# Reading a nanobody interface, side chain by side chain

Our target was tRNA-specific adenosine deaminase from the Terrabacteria group.

Target sequence: MIDLIKNNPDHRFMKEALKEAGKSLATGDVPVGCVIVKDDKIIARGHNVREKSNSLFGHAEMIAIQKAVKKIGCWRLDECCLYVTLEPCAMCSGAMIQARIKRLVYGSREPKFGAHQSIINLFDAPFNHHVQVVAGVLEEESSRLLKDFFKKIRQQKSLNKTIDMI

Starting nanobody, numbered sequentially along the chain: QVQLVESGGGLVQAGGSLRLSCAASGSTFNILFMGWYRQAPGKQRELVAAIVLFGIISYGDFVKGRFTISRGNAKNTVYLQMNSLSVEDTAVYYCAATVLGRSLRMKQYWGQGTQVTVSS

Modelled complex:
């Protein structure tokens, strides 16, 4: 039964990350969202703000990590689980390893920049800290949000070509 | 070019309700985000509620189930039903929309704002 795990903590927190992803659309950013959890409580939230902030560091994970560090008062997040709607890139994966994140949960794959099992796997490398990874949680919902965002981009490109040919 | 017109603000006693309305006009077919922000004097503008692509709804943490965003039949109008209002909800409420433009860049549009004042 598809709903047997509705109350699974990973599904609950990934739903919260999806709500954060929707906020990125307010500023014209690709819809990626992140929550950081400690002791079964959300301690930080972030969403993609790269376009809003004009910053290459404006990824959902980076925003959430910075907020979590400030809230805890420590750069170590070794009791924290990070939930993100999209497979993290190399930058964000490196930040998680440096911050000592205990556990990463993500939704959909990122075939162009993904650093778990798409382009490279930074989490299998022999760094001095290991992040446990769970992939594919609410993958269908996470993928649908991104697919539909980029479908709108393609539709606008097609309309532009039609206008230009007239 | 999108124009947003808010209505429904005003004075209400604490515990009361208001319903805000925002109508979008112009080139509205590529709206990806539509929703409400608020700004109290001396504070930063903050998200109240939004309806985003494919019906995902988001609320600010302070809403705590008191507000409901919905879309009208024509899909160019959004409503914010605000219940159990408190003095802390006093602010100017702005409608906002994000539109994918021909340049393939997102453009944000804002309404003029509508004042909501909650008296104790």
């Amino acid at each position: 039964m598809i709903d047997l795990i509705k109350n699974n903590p990973d599904h609950r927190f990934m739903k919260e990350a999806l709500k954060e992803a929707g906020k990125s659309l307010a500023t014209g950013d690709v819809p990626v969202g992140c929550v950081i959890v400690k002791d079964d409580k959300i301690i930080a939230r972030g969403h993609n703000v790269r376009e809003k902030s004009n910053s290459l560091f404006g990824h959902a994970e980076m925003i959430a990590i910075q907020k979590a560090v400030k809230k805890i008062g420590c750069w170590r997040l070794d009791e924290c689980c990070l939930y993100v709607t999209l497979e993290p890139c190399a930058m964000c994966s490196g930040a998680m390893i440096q911050a000592r994140i205990k556990r990463l949960v993500y939704g959909s794959r990122e075939p162009k920049f993904g650093a778990h099992q798409s382009i490279i796997n930074l989490f299998d490398a022999p760094f001095n800290h290991h992040v446990q990874v769970v992939a594919g949680v609410l993958e269908e919902e996470s993928s649908r949000l991104l697919k539909d965002f980029f479908k709108k981009i393609r539709q606008q490109k097609s309309l532009n070509k039609t206008i230009d040919m007239i | 070019q999108v124009q947003l017109v808010e209505s429904g603000g005003g004075l209400v006693q604490a515990g009361g309700s208001l319903r805000l309305s925002c109508a979008a006009s112009g080139s509205t077919f590529n709206i990806l985000f539509m929703g409400w922000y608020r700004q109290a004097p001396g504070k930063q503008r903050e998200l109240v509620a939004a309806i985003v692509l494919f019906g995902i709804i988001s609320y600010g943490d302070f809403v705590k189930g008191r507000f409901t965003i919905s879309r009208g039949n024509a899909k160019n109008t959004v409503y914010l039903q605000m219940n159990s209002l408190s003095v802390e909800d006093t602010a100017v409420y702005y409608c906002a929309a994000t539109v994918l433009g021909r340049s393939l860049r997102m453009k944000q549009y804002w309404g003029q704002g509508t004042q909501v004042t909650v008296s104790s």

Nothing here was measured; the structures and binding effects were all computational predictions.

## CDR2 and CDR3 against the target helices

When introduced into this binder, Phe54Leu/Leu100Val improved predicted binding. In CDR2, Phe54 had touched only target Asp148, whereas leucine also reached Arg144 and Leu145, perhaps fitting the helix more closely than a flat ring. In CDR3, Val100 kept target Ile153 and Gln156 but let go of Lys152. We could not credit either substitution alone, and both went forward in the incumbent, our best design so far.

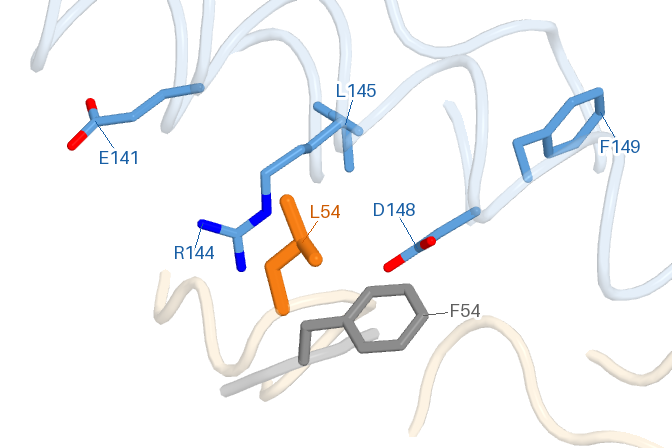
Phe54Leu beside target Arg144, Leu145 and Asp148, with the old side chain gray, the new one orange and target residues blue. Only one of the repeated predictions is pictured each time, with dashes for its possible hydrogen bonds; only those that persist from model to model count as bonds in the text.

The thing to know about Ser58Arg is that it greatly weakened the predicted interaction. This CDR2 serine had hydrogen-bonded to the backbone of target Lys19 and rested against Lys23. With arginine, the binder could not be placed reliably. A long, positive side chain was probably a poor neighbor for those lysines.

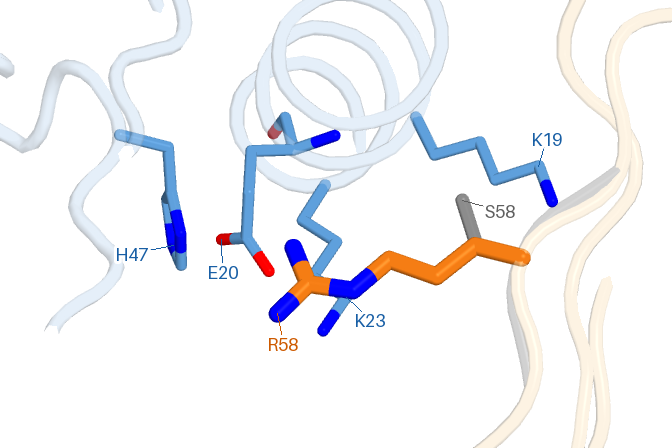
Ser58Arg laid onto the earlier design's pose, near target Lys19, Glu20 and Lys23.

Next came Leu54Val/Thr98Leu. Predicted verdict: a severely impaired binder, with no dependable pose. Valine may have fallen short of the target helix at Leu145, while leucine lacked the hydroxyl with which CDR3's Thr98 had bonded to the backbone of target Ala26. Either could have mattered.

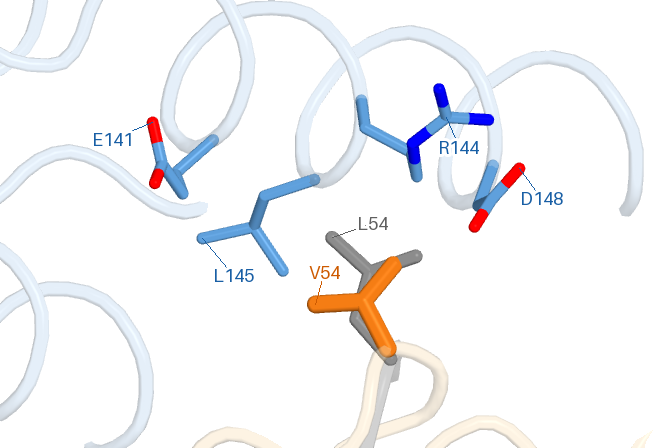
Leu54Val with target Arg144, Leu145 and Asp148.

## Around target Ala26 and Gly28

On its own, Phe33Ala impaired predicted binding. The CDR1 ring had covered target Leu25 and Ala26, and without it the pose became uncertain. A methyl group was presumably too small to bury that nonpolar patch.

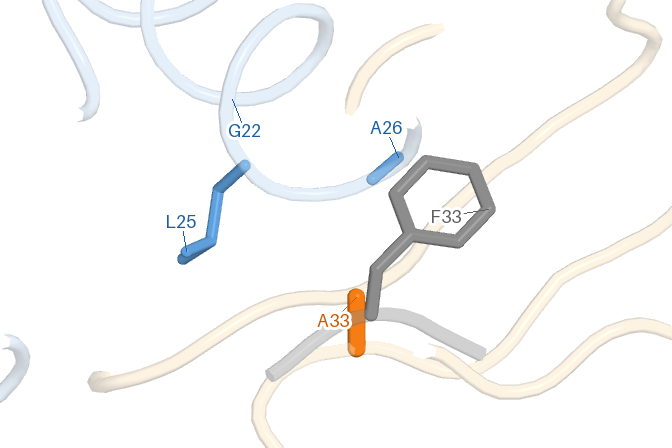
Phe33Ala with target Gly22, Leu25 and Ala26.

What you should know about Arg105Gly/Met106Leu is that it weakened the modelled interaction. In CDR3, position 105 had no lasting target contact before or after. Leu106 kept methionine's contacts with target Gly28 and Phe149 but lost Ile153. Binder Leu32 gained target Leu25, yet binder Thr98 lost both its hydrogen bond and its packing at target Ala26. That suggested a disturbed loop, though we could not say which substitution was responsible.

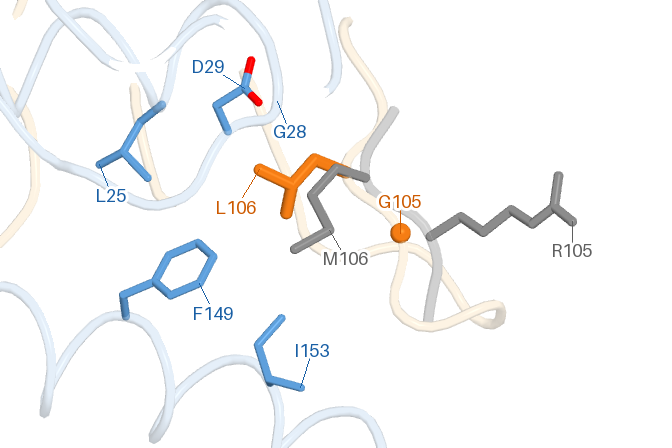
Arg105Gly/Met106Leu with target Gly28, Phe149 and Ile153.

## From target Asn160 back to Leu25

For Arg102Lys, the computed verdict was an equivalent binder. This CDR3 position kept its backbone hydrogen bond to target Asn160, but lost arginine's packing there and its salt bridge to target Asp164. Those side-chain contacts apparently added little, as is common for salt bridges competing with water. The incumbent kept arginine.

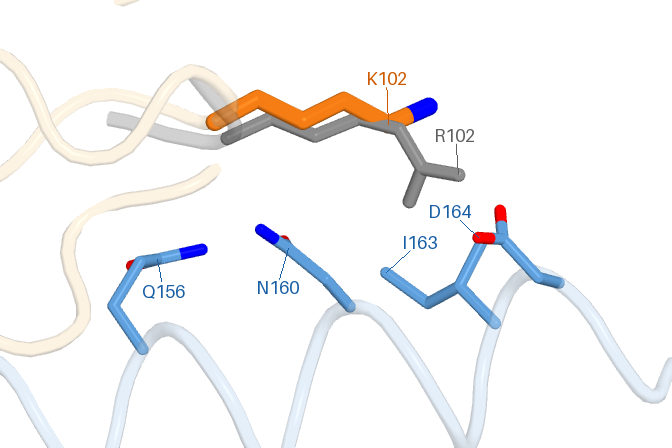
Arg102Lys with target Asn160, Ile163 and Asp164.

Placed in the incumbent, Phe33Arg sharply impaired predicted binding. No trustworthy pose emerged once the ring over target Leu25 and Ala26 was gone. Arginine had the bulk that alanine lacked, so the likely requirement was a side chain both large and nonpolar.

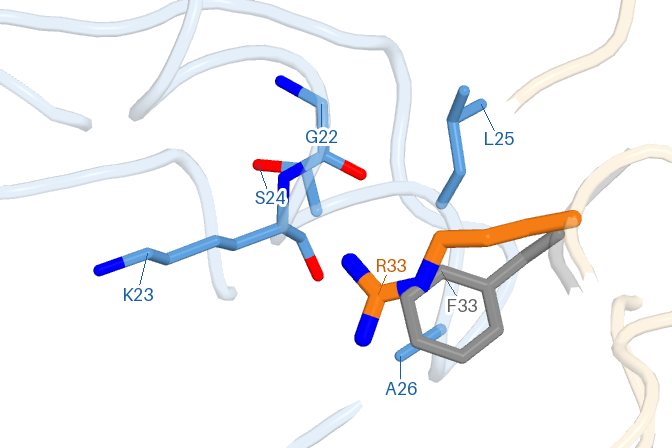
Phe33Arg laid onto the earlier design's pose, near target Lys23, Leu25 and Ala26.

## Along CDR2

The point about Leu54Trp is that it left the predicted interaction about where it was. Tryptophan made no consistent contact where leucine had met target Arg144, Leu145 and Asp148, and binder Leu53 lost target Lys152. The contacts did not explain why this cost so little. Leucine stayed.

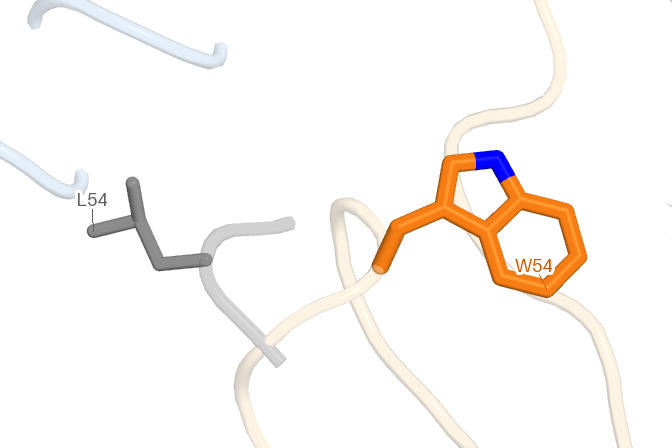
Leu54Trp, with the old binder laid onto the new pose and no target residue close enough to draw.

Then came Ile57Val. Predicted verdict: an equivalent binder. Both side chains only grazed target Lys19, so trimming a methyl group probably changed little at the interface. Isoleucine was retained.

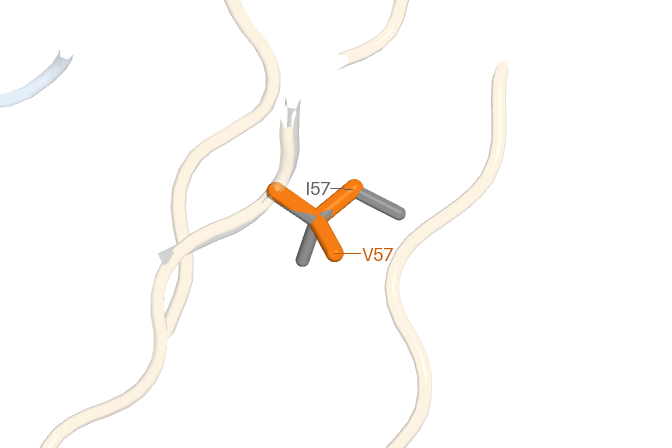
Ile57Val, with no target residue near enough to show.

## The target surface from Leu25 to Gly28

When introduced together, Phe33Ser/Thr98Ser greatly impaired predicted binding, leaving the pose unresolved. Ser98 still had a hydroxyl to offer the backbone of target Ala26, but lacked threonine's methyl, and Ser33 gave up the ring over target Leu25 and Ala26. The earlier mutants made ring loss a plausible contributor, without clearing Ser98.

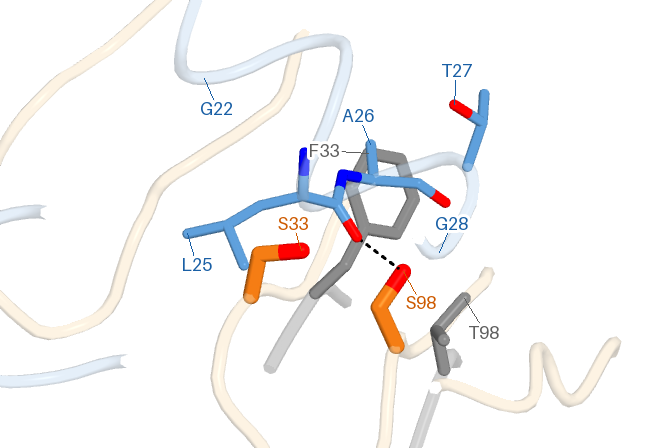
Phe33Ser/Thr98Ser with target Leu25, Ala26 and Thr27.

The thing to know about Thr98Val/Gly101His is that it severely weakened the computed interaction. No reliable complex was obtained. Valine matched threonine's shape but could not supply its hydrogen bond to target Ala26. Gly101 had only brushed target Gln156 and Asn160, but histidine might have crowded them or strained CDR3, so the hydroxyl's role remained unproven.

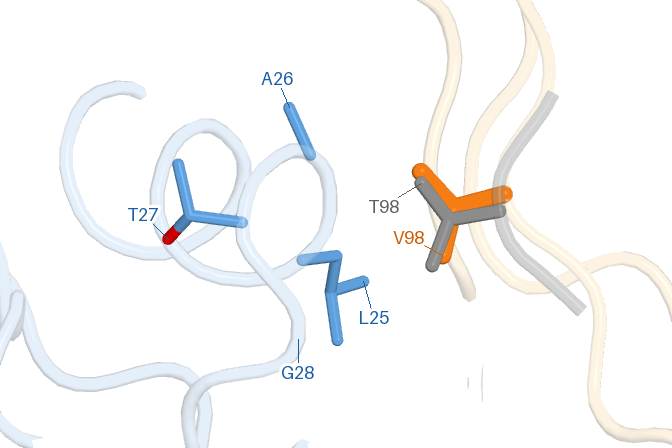
Thr98Val with target Leu25, Ala26, Thr27 and Gly28.

For Met106Pro, the predicted verdict was an improved binder, and it became the incumbent. Proline kept only target Gly28, giving up methionine's contacts with Phe149 and Ile153, so contacts did not explain the gain. Its ring may have held CDR3 in a useful shape, a restraint that neither methionine nor leucine could offer.

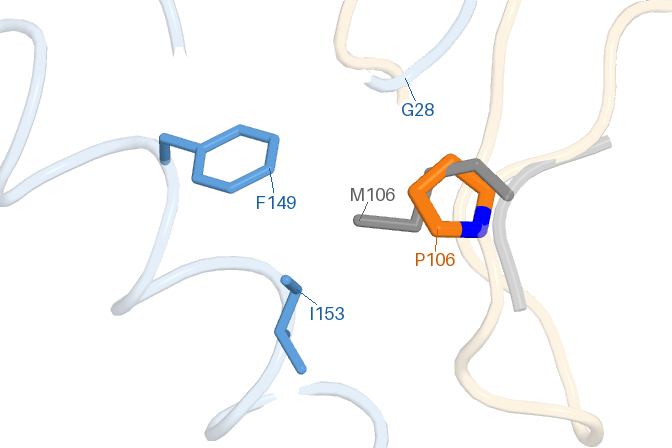
Met106Pro with target Gly28, Phe149 and Ile153.

## Beside target Lys19 and Lys152

Added to that incumbent, Ser58Val improved predicted binding and was carried forward. Valine traded serine's hydrogen bond to the backbone of target Lys19 for packing against that residue, and kept target Lys23. Remember that lysine has a long hydrocarbon stem, which plausibly suited a compact nonpolar neighbor better than serine or arginine. Elsewhere, binder Asn30 gained a hydrogen bond to the backbone of target Lys152, while binder Thr98 lost a contact with target Leu25.

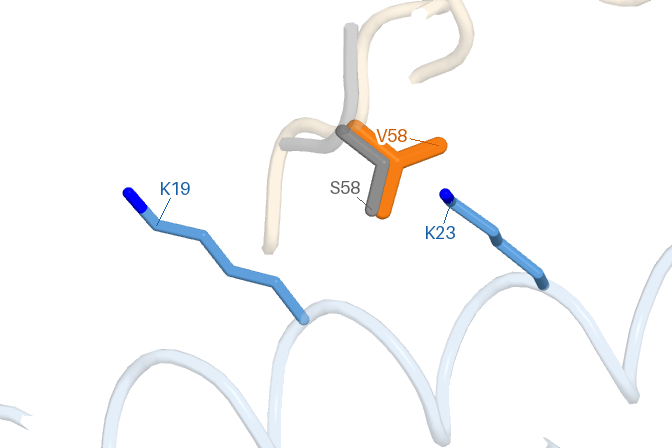
Ser58Val with target Lys19 and Lys23.

What you should know about Leu32Phe is that it weakened the predicted interaction. The new CDR1 ring kept leucine's contacts with target Phe149 and Lys152 and added Leu25. However, binder Leu53 lost target Asp148, and binder Val100 lost target Ile153. The extra bulk may have pushed the neighboring loops off the helix.

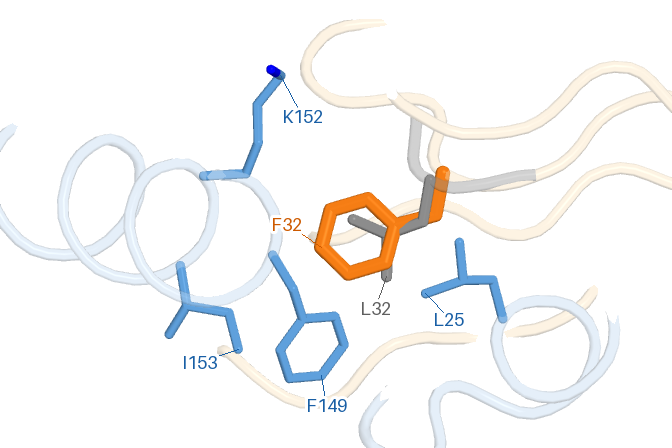
Leu32Phe with target Leu25, Phe149, Lys152 and Ile153.

## Around target Gly22 and Phe149

We turned to Val52Pro/Val58Tyr. Computed verdict: a greatly impaired binder. In CDR2, Val52 had nestled against target Gly22 and Leu25, which proline hardly reached, while Tyr58 still met target Lys19 and Lys23. The binder's framework Leu47 lost target Lys23, its Ile56 lost target Leu145, and its Asn30 exchanged the hydrogen bond to target Lys152 for one from its own backbone to target Gln156. Proline may have distorted CDR2, or tyrosine may have displaced its neighbors.

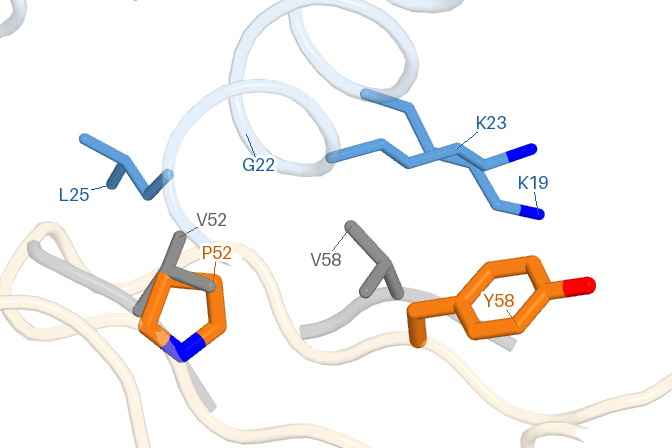
Val52Pro/Val58Tyr with target Lys19, Gly22, Lys23 and Leu25.

Introduced alone, Val52Thr impaired predicted binding. Threonine lay against target Gly22 and Leu25 as valine had, but probably paid for bringing a hydroxyl into a nonpolar spot. Farther away, binder Thr28 gained a backbone hydrogen bond to target Gln156 and packing against Leu159. Binder Asn30 lost its bond to target Lys152, and binder Arg102 its packing against target Asn160.

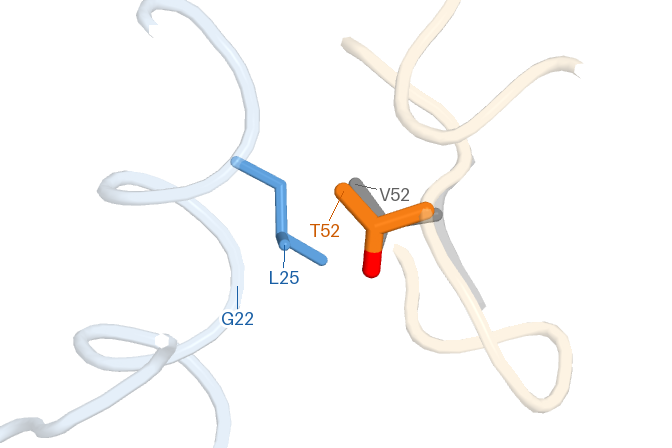
Val52Thr with target Gly22 and Leu25.

The point about Val52Ser/Pro106Asn is that it drastically weakened the modelled interaction, leaving no convincing pose. Serine offered target Gly22 and Leu25 a smaller, polar partner, and asparagine removed proline's restraint beside target Gly28. Both were plausible costs, but we could not separate them.

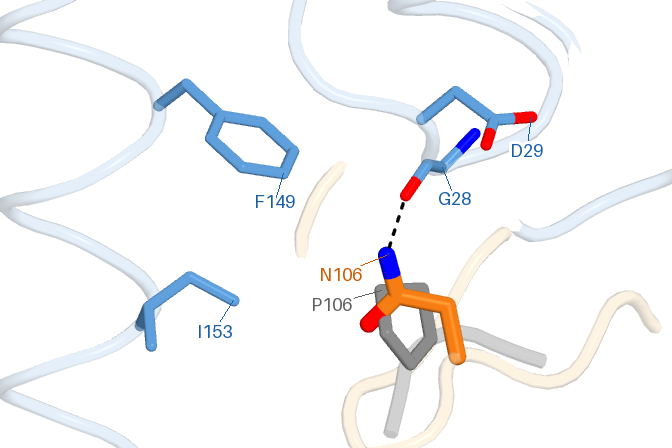
Pro106Asn with target Gly28, Asp29, Phe149 and Ile153.

For Leu32Pro/Ile57Val, the predicted verdict was a severely impaired binder whose placement was uncertain. Ile57Val, at the fringe near target Lys19, had been neutral in an earlier incumbent, so suspicion fell on proline. It may have bent CDR1 as well as removing leucine's packing against target Phe149 and Lys152.

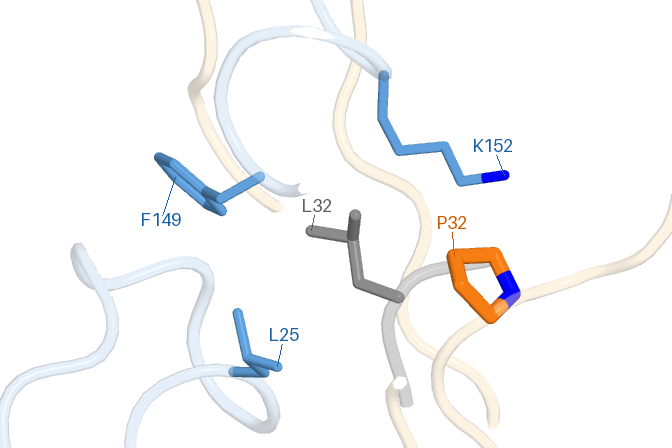
Leu32Pro laid onto the earlier design's pose, near target Leu25, Phe149 and Lys152.

## The whole interface

The best design overall carried Phe54Leu/Ser58Val/Leu100Val/Met106Pro. It was predicted to bind far better than the start, with a confidently modelled interface.

Final sequence: QVQLVESGGGLVQAGGSLRLSCAASGSTFNILFMGWYRQAPGKQRELVAAIVLLGIIVYGDFVKGRFTISRGNAKNTVYLQMNSLSVEDTAVYYCAATVVGRSLRPKQYWGQGTQVTVSS

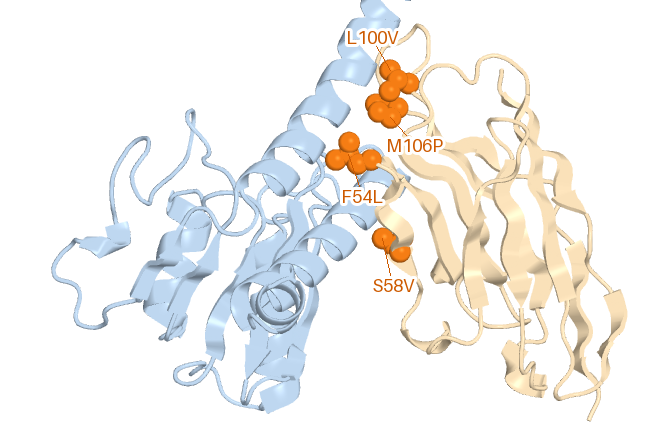
The final complex, with the target pale blue, the binder pale orange and side chains that differ from the start as orange spheres.

So what did this target want? The predictions favored nonpolar side chains of closely matched size: the binder's aromatic Phe33 over target Leu25 and Ala26, compact Val52 beside target Gly22, Val58 against target Lys19 and Lys23, and Leu32 against target Phe149 and Lys152. Binder Leu53, Leu54 and Val100 extended the packing along the target helix, although position 54 tolerated tryptophan.

In CDR3, the predictions favored proline at 106 and keeping Thr98, with its hydrogen bond to the target backbone, though that threonine was never changed alone. Binder Asn30, Arg102 and Gln108 supplied further hydrogen bonds, while the salt bridge at 102 looked dispensable.

On the binder, they argued against losing the ring at 33, adding polarity at 52, placing arginine at 58 and enlarging 32. With less certainty, because these came in paired substitutions, they also disfavored proline at 32 or 52 and tyrosine at 58.